# A nanobody against ribose-5-phosphate isomerase

A surface that mixes nonpolar side chains with opposite charges poses a double problem: a binder must cover the hydrocarbon closely while leaving each charged group a partner or access to water. The site considered here, a largely helical face of ribose-5-phosphate isomerase from the Parcubacteria group, is such a surface.

Target sequence: MIIYIGADHKGFNLKEQIKKYLDQSGYSVLDMGNASKDESDNYPAFAKAVVHEVQGDTANRRGILMCGSGAGMCITANKFAGIRASIAFSPDHASAIKQEDDVNVLCLAADYLEPEQAKKIIAIWMQTSFDEEQRHKDRIEQIRQMEVELGLWK

Starting nanobody (VHH) sequence: QVQLVESGGGLVQAGGSLRLSCAASGSIFSILAMGWYRQAPGKQRELVAVIVSGVDTIYADSVEGRSTISSDNAKNTVYLQLSSLKPEDTAVYYCNAFARTRSSGGRWHDYWGQGTQVTVSS

Here is the predicted structure of the unmutated complex.
């Protein structure tokens, strides 16, 4: 399992703390930027870098994206086929989005989460399994078919 | 139907140590995480320490280096050892369990104890 992380300037401090936590927990973590805090950076570039890697192997790759509200990262990530990105604001929410929607990219709101809360959300998300309920599989398949119809796959 | 029973709180002198324990009981299918939060007067409840899957530990910066969380999964019990106690550690400490139970219908849910007071005197 490889985790790709990215943040803009608002999410930078949280990203550095999450990177340290994930390294200490034994995960393979690749930081897609920004490498330094840059008040003028733009989150779409970091979102794209992360989800491009996740898109290459959604079974064995995960993404974590951090910005102020989490919304911009989430919007950008969901433009890419095969990506199921969601904001998570609590452990309950993190488990639900994994269990029901098989979220493969987690978006965190750095303006609203303390680092320890974010770490718990990530840990719960990483250790929750998709529930494999037929109605949840059907929803994911419908999303995939819409992506095909829109020409988002080759 | 889930109960979290805390023990080990009380009055402690600065520089001392404290061992909190919490046992979860009731119709529990599985527990993914257990831990401790605290709330000082006039402040929001904050995470102190959490153990996930009995292995992965998360500590607040304010207690890192002087706290140890551990669990006994067979007994659904979590322990917090906190040393080098300071007056700012004074708070109500709440046990938390993230679990699936009969009453939760198979969904993961947070359960909380009633809290135990820890007071650190100088």
């Amino acid at each position: 399992m490889i985790i790709y992380i990215g943040a803009d300037h608002k999410g930078f401090n949280l990203k550095e703390q999450i990177k340290k936590y994930l390294d200490q927990s034994g995960y393979s973590v690749l930081d897609m930027g920004n490498a330094s805090k840059d008040e003028s950076d733009n989150y779409p570039a970091f979102a794209k870098a992360v989800v491009h890697e996740v898109q290459g192997d959604t079974a064995n790759r995960r993404g974590i994206l951090m910005c102020g509200s989490g919304a911009g990262m989430c919007i950008t990530a969901n433009k890419f086929a095969g990506i199921r990105a969601s904001i998570a604001f609590s452990p309950d929410h993190a488990s639900a989005i994994k269990q029901e929607d098989d979220v493969n990219v987690l978006c965190l709101a750095a303006d609203y989460l303390e680092p320890e809360q974010a770490k718990k959300i990530i840990a719960i998300w990483m250790q929750t399994s998709f529930d494999e309920e037929q109605r949840h599989k059907d929803r994911i398949e419908q999303i995939r078919q819409m992506e095909v119809e829109l020409g988002l796959w080759k | 139907q889930v109960q979290l029973v805390e023990s080990g709180g009380g009055l402690v002198q600065a520089g001392g140590s404290l061992r909190l324990s919490c046992a979860a009981s009731g119709s529990i299918f599985s527990i993914l995480a257990m831990g401790w939060y605290r709330q000082a007067p006039g402040k929001q409840r904050e995470l102190v320490a959490v153990i996930v899957s009995g292995v992965d530990t998360i500590y607040a910066d304010s207690v890192e280096g002087r706290s140890t969380i551990s669990s006994d999964n067979a007994k659904n019990t979590v322990y917090l050892q906190l040393s080098s106690l300071k007056p700012e550690d004074t708070a109500v400490y709440y046990c938390n369990a993230f679990a699936r139970t009969r009453s939760s219908g198979g969904r993961w849910h947070d359960y909380w104890g009633q809290g135990t007071q820890v007071t650190v005197s100088s």

All structures and binding outcomes here are computed predictions, not measurements. Residues are numbered sequentially along each chain, without an antibody numbering scheme.

In the starting model, binder residues Y37, N96 and D110 make polar contacts with target K120, while binder V50 and I58 lie against it. Binder L32, V52 and F98 cover the target's nonpolar P91, A123 and I124, and binder R107 forms a salt bridge with target E100. Like charges meet where binder D61 approaches target E116 and binder D110 approaches target D92. Each round makes one mutation in the best design so far and is judged against that design.

Round 1. The mutation W108Y, in CDR3, is expected to enhance affinity. The tryptophan rests against target S95, whereas the smaller, more polar tyrosine lies against target Q99. CDR2 also gains contacts, with binder V52 reaching target I124 and both V52 and S53 packing against target Q127. The smaller ring may suit this polar stretch of helix and let the nanobody settle more closely. W108Y is carried forward.

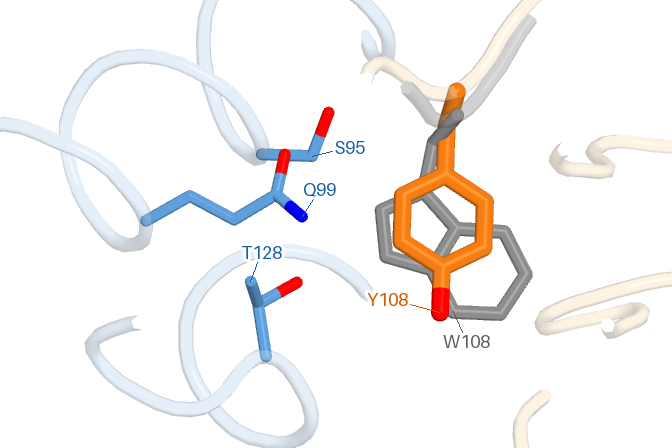
W108Y is shown near target S95, Q99 and T128, with the old side chain gray, the new one orange and target residues blue. The close-ups each come from a single predicted structure, whose polar contacts are dashed; the text follows the consensus of the predictions, so the two can differ.

Round 2. D110R, also in CDR3, is expected to reduce affinity greatly. The aspartate sits near the like charge of target D92 but forms a salt bridge with target K120. Arginine could in principle pair with D92, yet the variant has no reliably modelled pose. A plausible cause is that it brings a long, positive side chain close to the lysine. D110 stays.

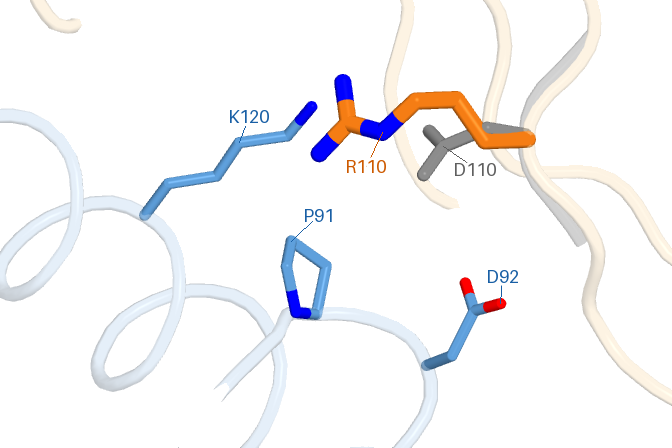
D110R is laid onto the earlier design's pose, beside target P91, D92 and K120.

Round 3. With D110M, a large reduction in affinity is again expected. Methionine would remove the repulsion from target D92 along with the salt bridge to target K120, and no dependable pose emerges. Charge reversal is therefore not the only way to harm this position: a nonpolar chain seems ill suited to lie between two charges. The mutation is dropped.

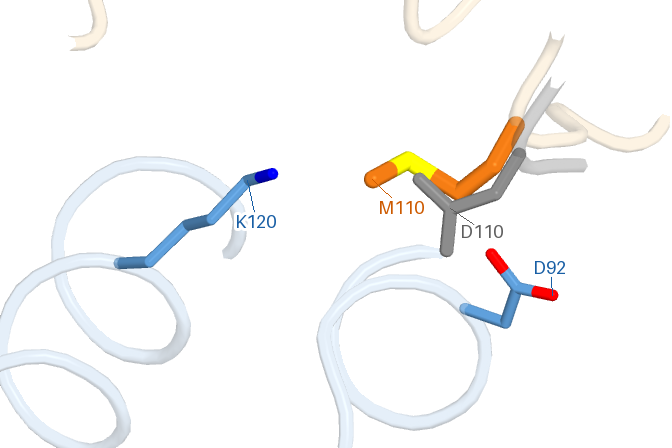
D110M is shown with target D92 and K120.

Round 4. D110N is expected to reduce affinity, though less severely. Asparagine keeps the shape of aspartate and turns the repulsion from target D92 into a hydrogen bond, while binder D56 gains contact with target Y27. The salt bridge to target K120 disappears, however. Together, the three substitutions suggest that this position prefers a short polar side chain, ideally a negative one, and aspartate is retained.

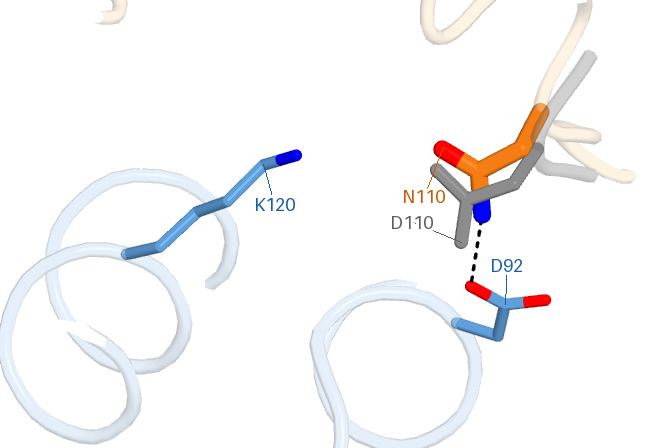
D110N is shown beside target D92 and K120.

Round 5. For N96Y, at the base of CDR3, the expected result is reduced affinity. Tyrosine preserves the hydrogen bond to target K120 and adds packing against it, but the lysine loses its contact with binder V50 and its salt bridge with binder D110. The ring probably crowds a residue that already has several partners. N96 is kept.

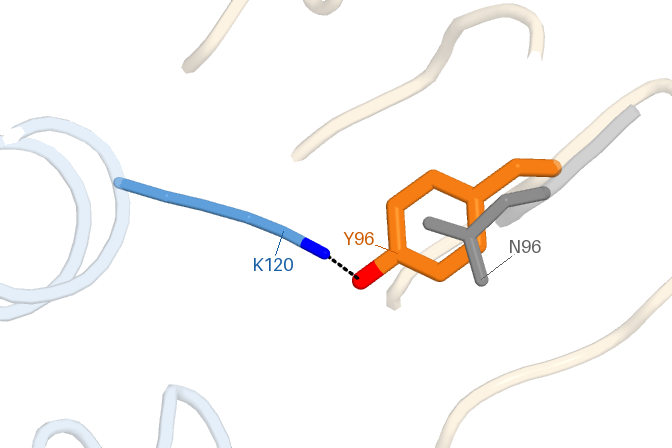
N96Y is shown next to target K120.

Round 6. F98L, in CDR3, is expected to enhance affinity. Leucine keeps the phenylalanine's contacts with target P91, D92 and I124 and gives up the one with S95. Target K120 gains packing from binder L47 and loses its salt bridge to binder D110, so that bridge cannot be the whole explanation of the earlier results. A smaller aliphatic group may simply fit this patch more comfortably. F98L joins W108Y in the best design so far.

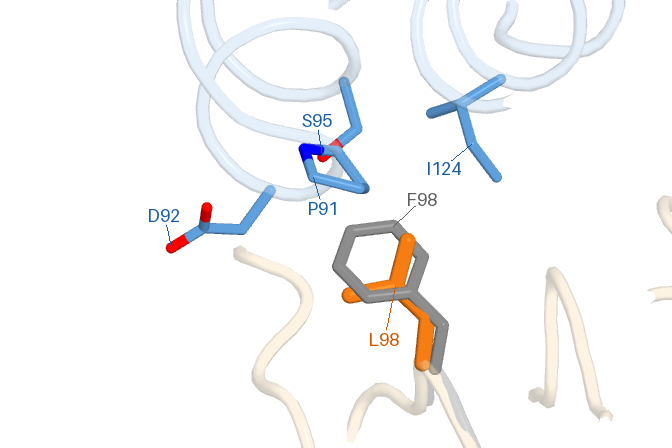
F98L is shown among target P91, D92, S95 and I124.

Round 7. D56P, in CDR2, is expected to leave affinity about the same. In the best design so far, the aspartate hydrogen-bonds to target Y21 and S25. Proline bonds to Y21 through its backbone and rests against S25, while packing against target Q127 passes from binder V52 and S53 to V55. These exchanges appear to balance, and the mutation is not adopted.

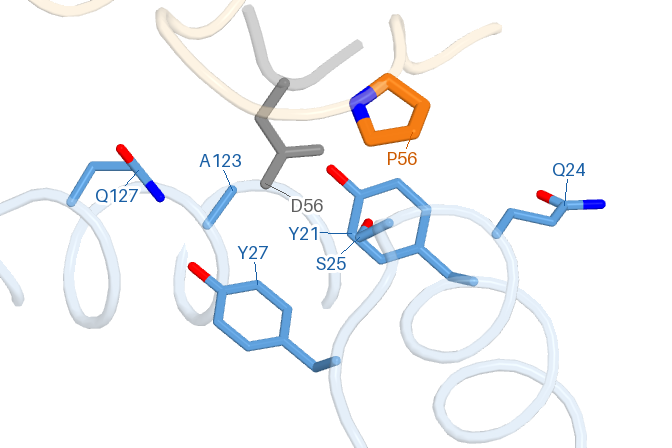
D56P is shown with target Y21, Q24, S25, Y27, A123 and Q127.

Round 8. The CDR2 mutation I58W is expected to reduce affinity sharply. Isoleucine fits against target Y21, K119 and K120, where the lysines offer hydrocarbon stems as well as charged tips. With tryptophan, the nanobody cannot be placed with confidence, which suggests that the indole is too large for this space. I58 remains.

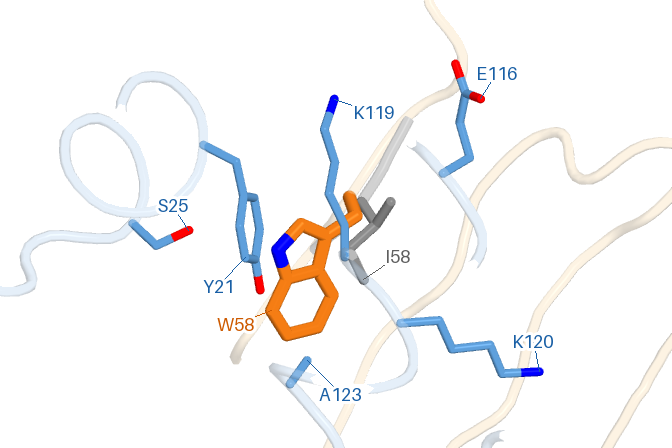
I58W is laid onto the earlier design's pose, among target residues including Y21, K119 and K120.

Round 9. From G106Q, in CDR3, little change in affinity is expected. The backbone hydrogen bond to target Q99 persists, and the new side chain touches target D131 and E133, hydrogen-bonding to the latter. The extra contacts bring no evident benefit, perhaps because ordering and desolvating a flexible glutamine costs as much as they return. Glycine stays.

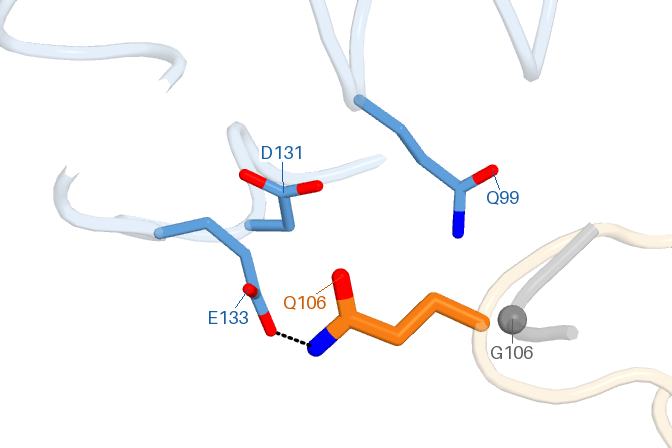
G106Q is shown with target Q99, D131 and E133.

Round 10. Y59N, in CDR2, is expected to be roughly neutral for affinity. The tyrosine only grazes target E116, and asparagine makes no lasting contact with the target. Binder A60 comes to rest against E116, while binder D56 loses its hydrogen bond to target S25. Position 59 appears peripheral, and the mutation is set aside.

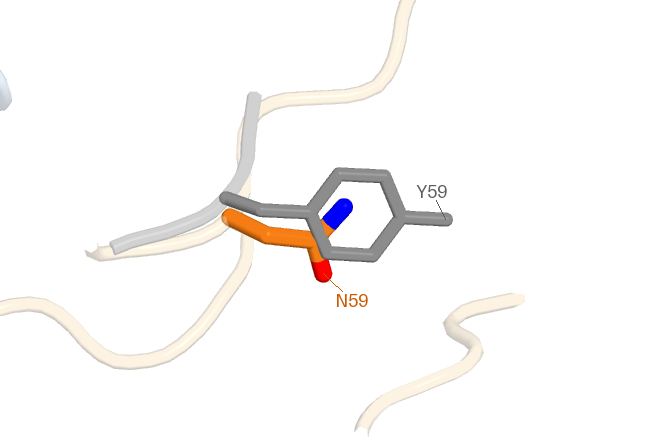
Y59N is shown alone, with no target residue near enough to be drawn.

Round 11. L98M leaves the expected affinity essentially unchanged. Methionine touches target P91, D92 and I124, just as leucine does, and binder D56 trades its hydrogen bonds with target Y21 and S25 for one with Q127. Either medium-sized nonpolar side chain seems to serve at position 98. Leucine is retained.

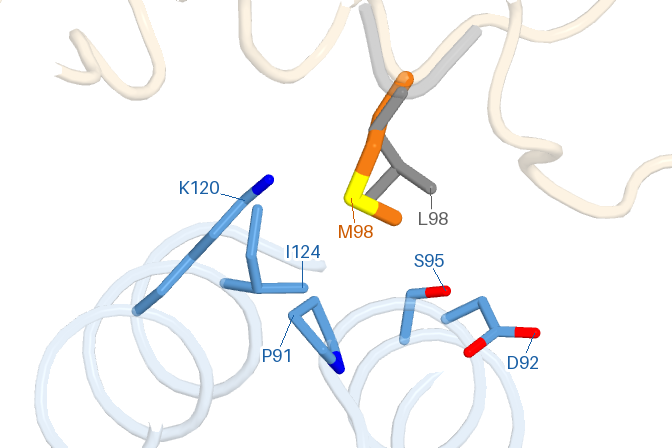
L98M is shown with target P91, D92, S95, K120 and I124.

Round 12. L98W is expected to reduce affinity by a wide margin. Leucine's packing against target P91, D92 and I124 gives way to a complex too uncertain to interpret. The series points to a limit on bulk, since leucine and methionine fare alike, phenylalanine less well and tryptophan worst. L98 stays.

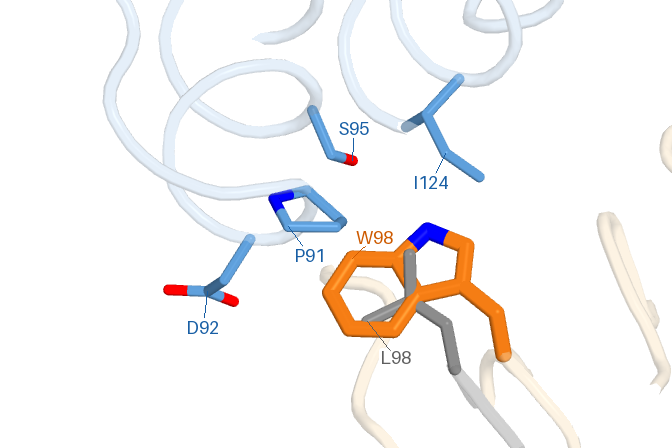
L98W is shown with target P91, D92, S95 and I124.

Round 13. With D56E, affinity is expected to hold about steady. Where aspartate hydrogen-bonds to target Y21 and S25, the longer glutamate bonds to Y21, Y27 and Q127 and lies against both tyrosines. The cost of partly burying a carboxylate may offset these added contacts. The mutation is not carried forward.

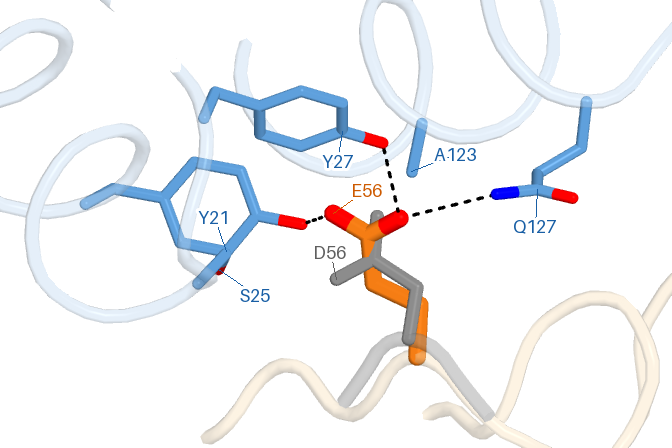
D56E is shown with target Y21, S25, Y27, A123 and Q127.

Round 14. Y108W, which restores the starting residue, is expected to reduce affinity. The tyrosine by now touches both target S95 and Q99, whereas tryptophan keeps only S95. Binder S53 also loses its packing against target Q127, and binder D56 its hydrogen bond to target S25. As in round 1, this CDR3 ring seems to influence how CDR2 is seated. Y108 is kept.

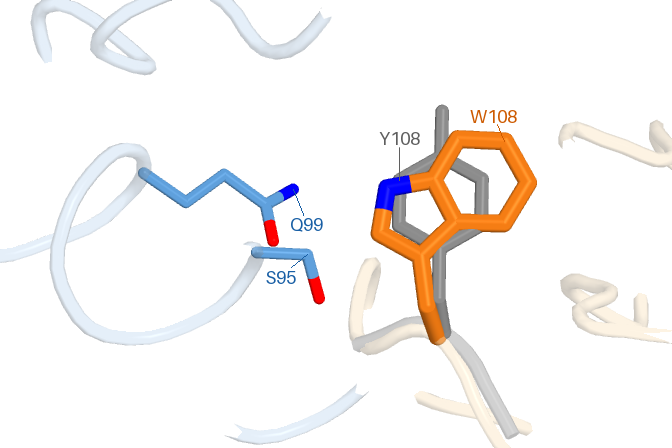
Y108W is shown beside target S95 and Q99.

Round 15. D56L is expected to enhance affinity. Leucine gives up the hydrogen bonds to target Y21 and S25 and nestles against target Y27, A123 and Q127. Y21 finds a new partner in the backbone of binder T57, while binder L47 loses contact with target K120. Leucine probably covers nonpolar surface that proline is too compact to reach, without burying a charge as aspartate or glutamate would. D56L is adopted.

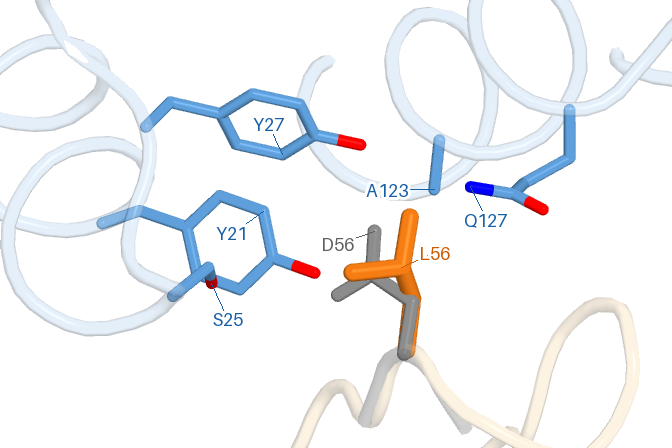
D56L is shown with target Y21, S25, Y27, A123 and Q127.

The best design overall combines D56L, F98L and W108Y. Its interface is modelled with confidence, and its predicted affinity is greatly enhanced over that of the starting nanobody.

Final sequence: QVQLVESGGGLVQAGGSLRLSCAASGSIFSILAMGWYRQAPGKQRELVAVIVSGVLTIYADSVEGRSTISSDNAKNTVYLQLSSLKPEDTAVYYCNALARTRSSGGRYHDYWGQGTQVTVSS

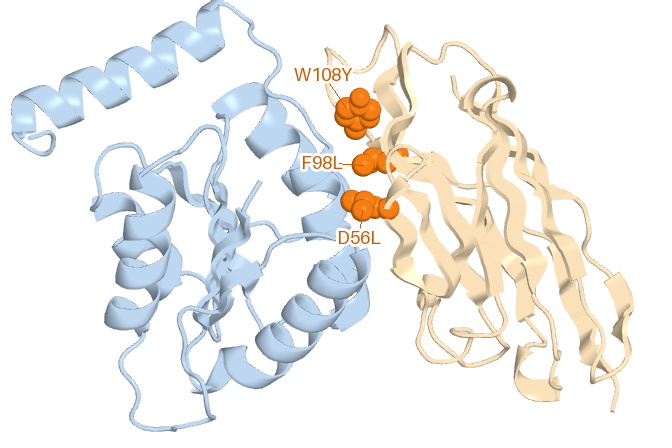
The whole final complex is shown with the target pale blue, the binder pale orange and the side chains that differ from the start as orange spheres.

For this target, the predictions favor medium-sized nonpolar side chains at three binder positions: leucine at 56 against target Y27, A123 and Q127; isoleucine at 58 against target Y21, K119 and K120; and leucine or methionine at 98 against target P91, D92 and I124. They also favor tyrosine at 108 beside target S95 and Q99, asparagine over tyrosine at 96 beside target K120, and aspartate at 110, even though the final contacts, which show only its closeness to target D92, do not explain that preference. Binder L32, Y37, V50, V52, S53 and R107 supply further packing and polar contacts, but their importance is untested.

The predictions disfavor tryptophan at 58, 98 or 108, added bulk around target K120, and especially at 110 a long positive or nonpolar side chain. Extra polar contacts at 56 or 106 bring no expected gain, so the size and polarity of a side chain appear to be better guides here than the number of contacts it makes.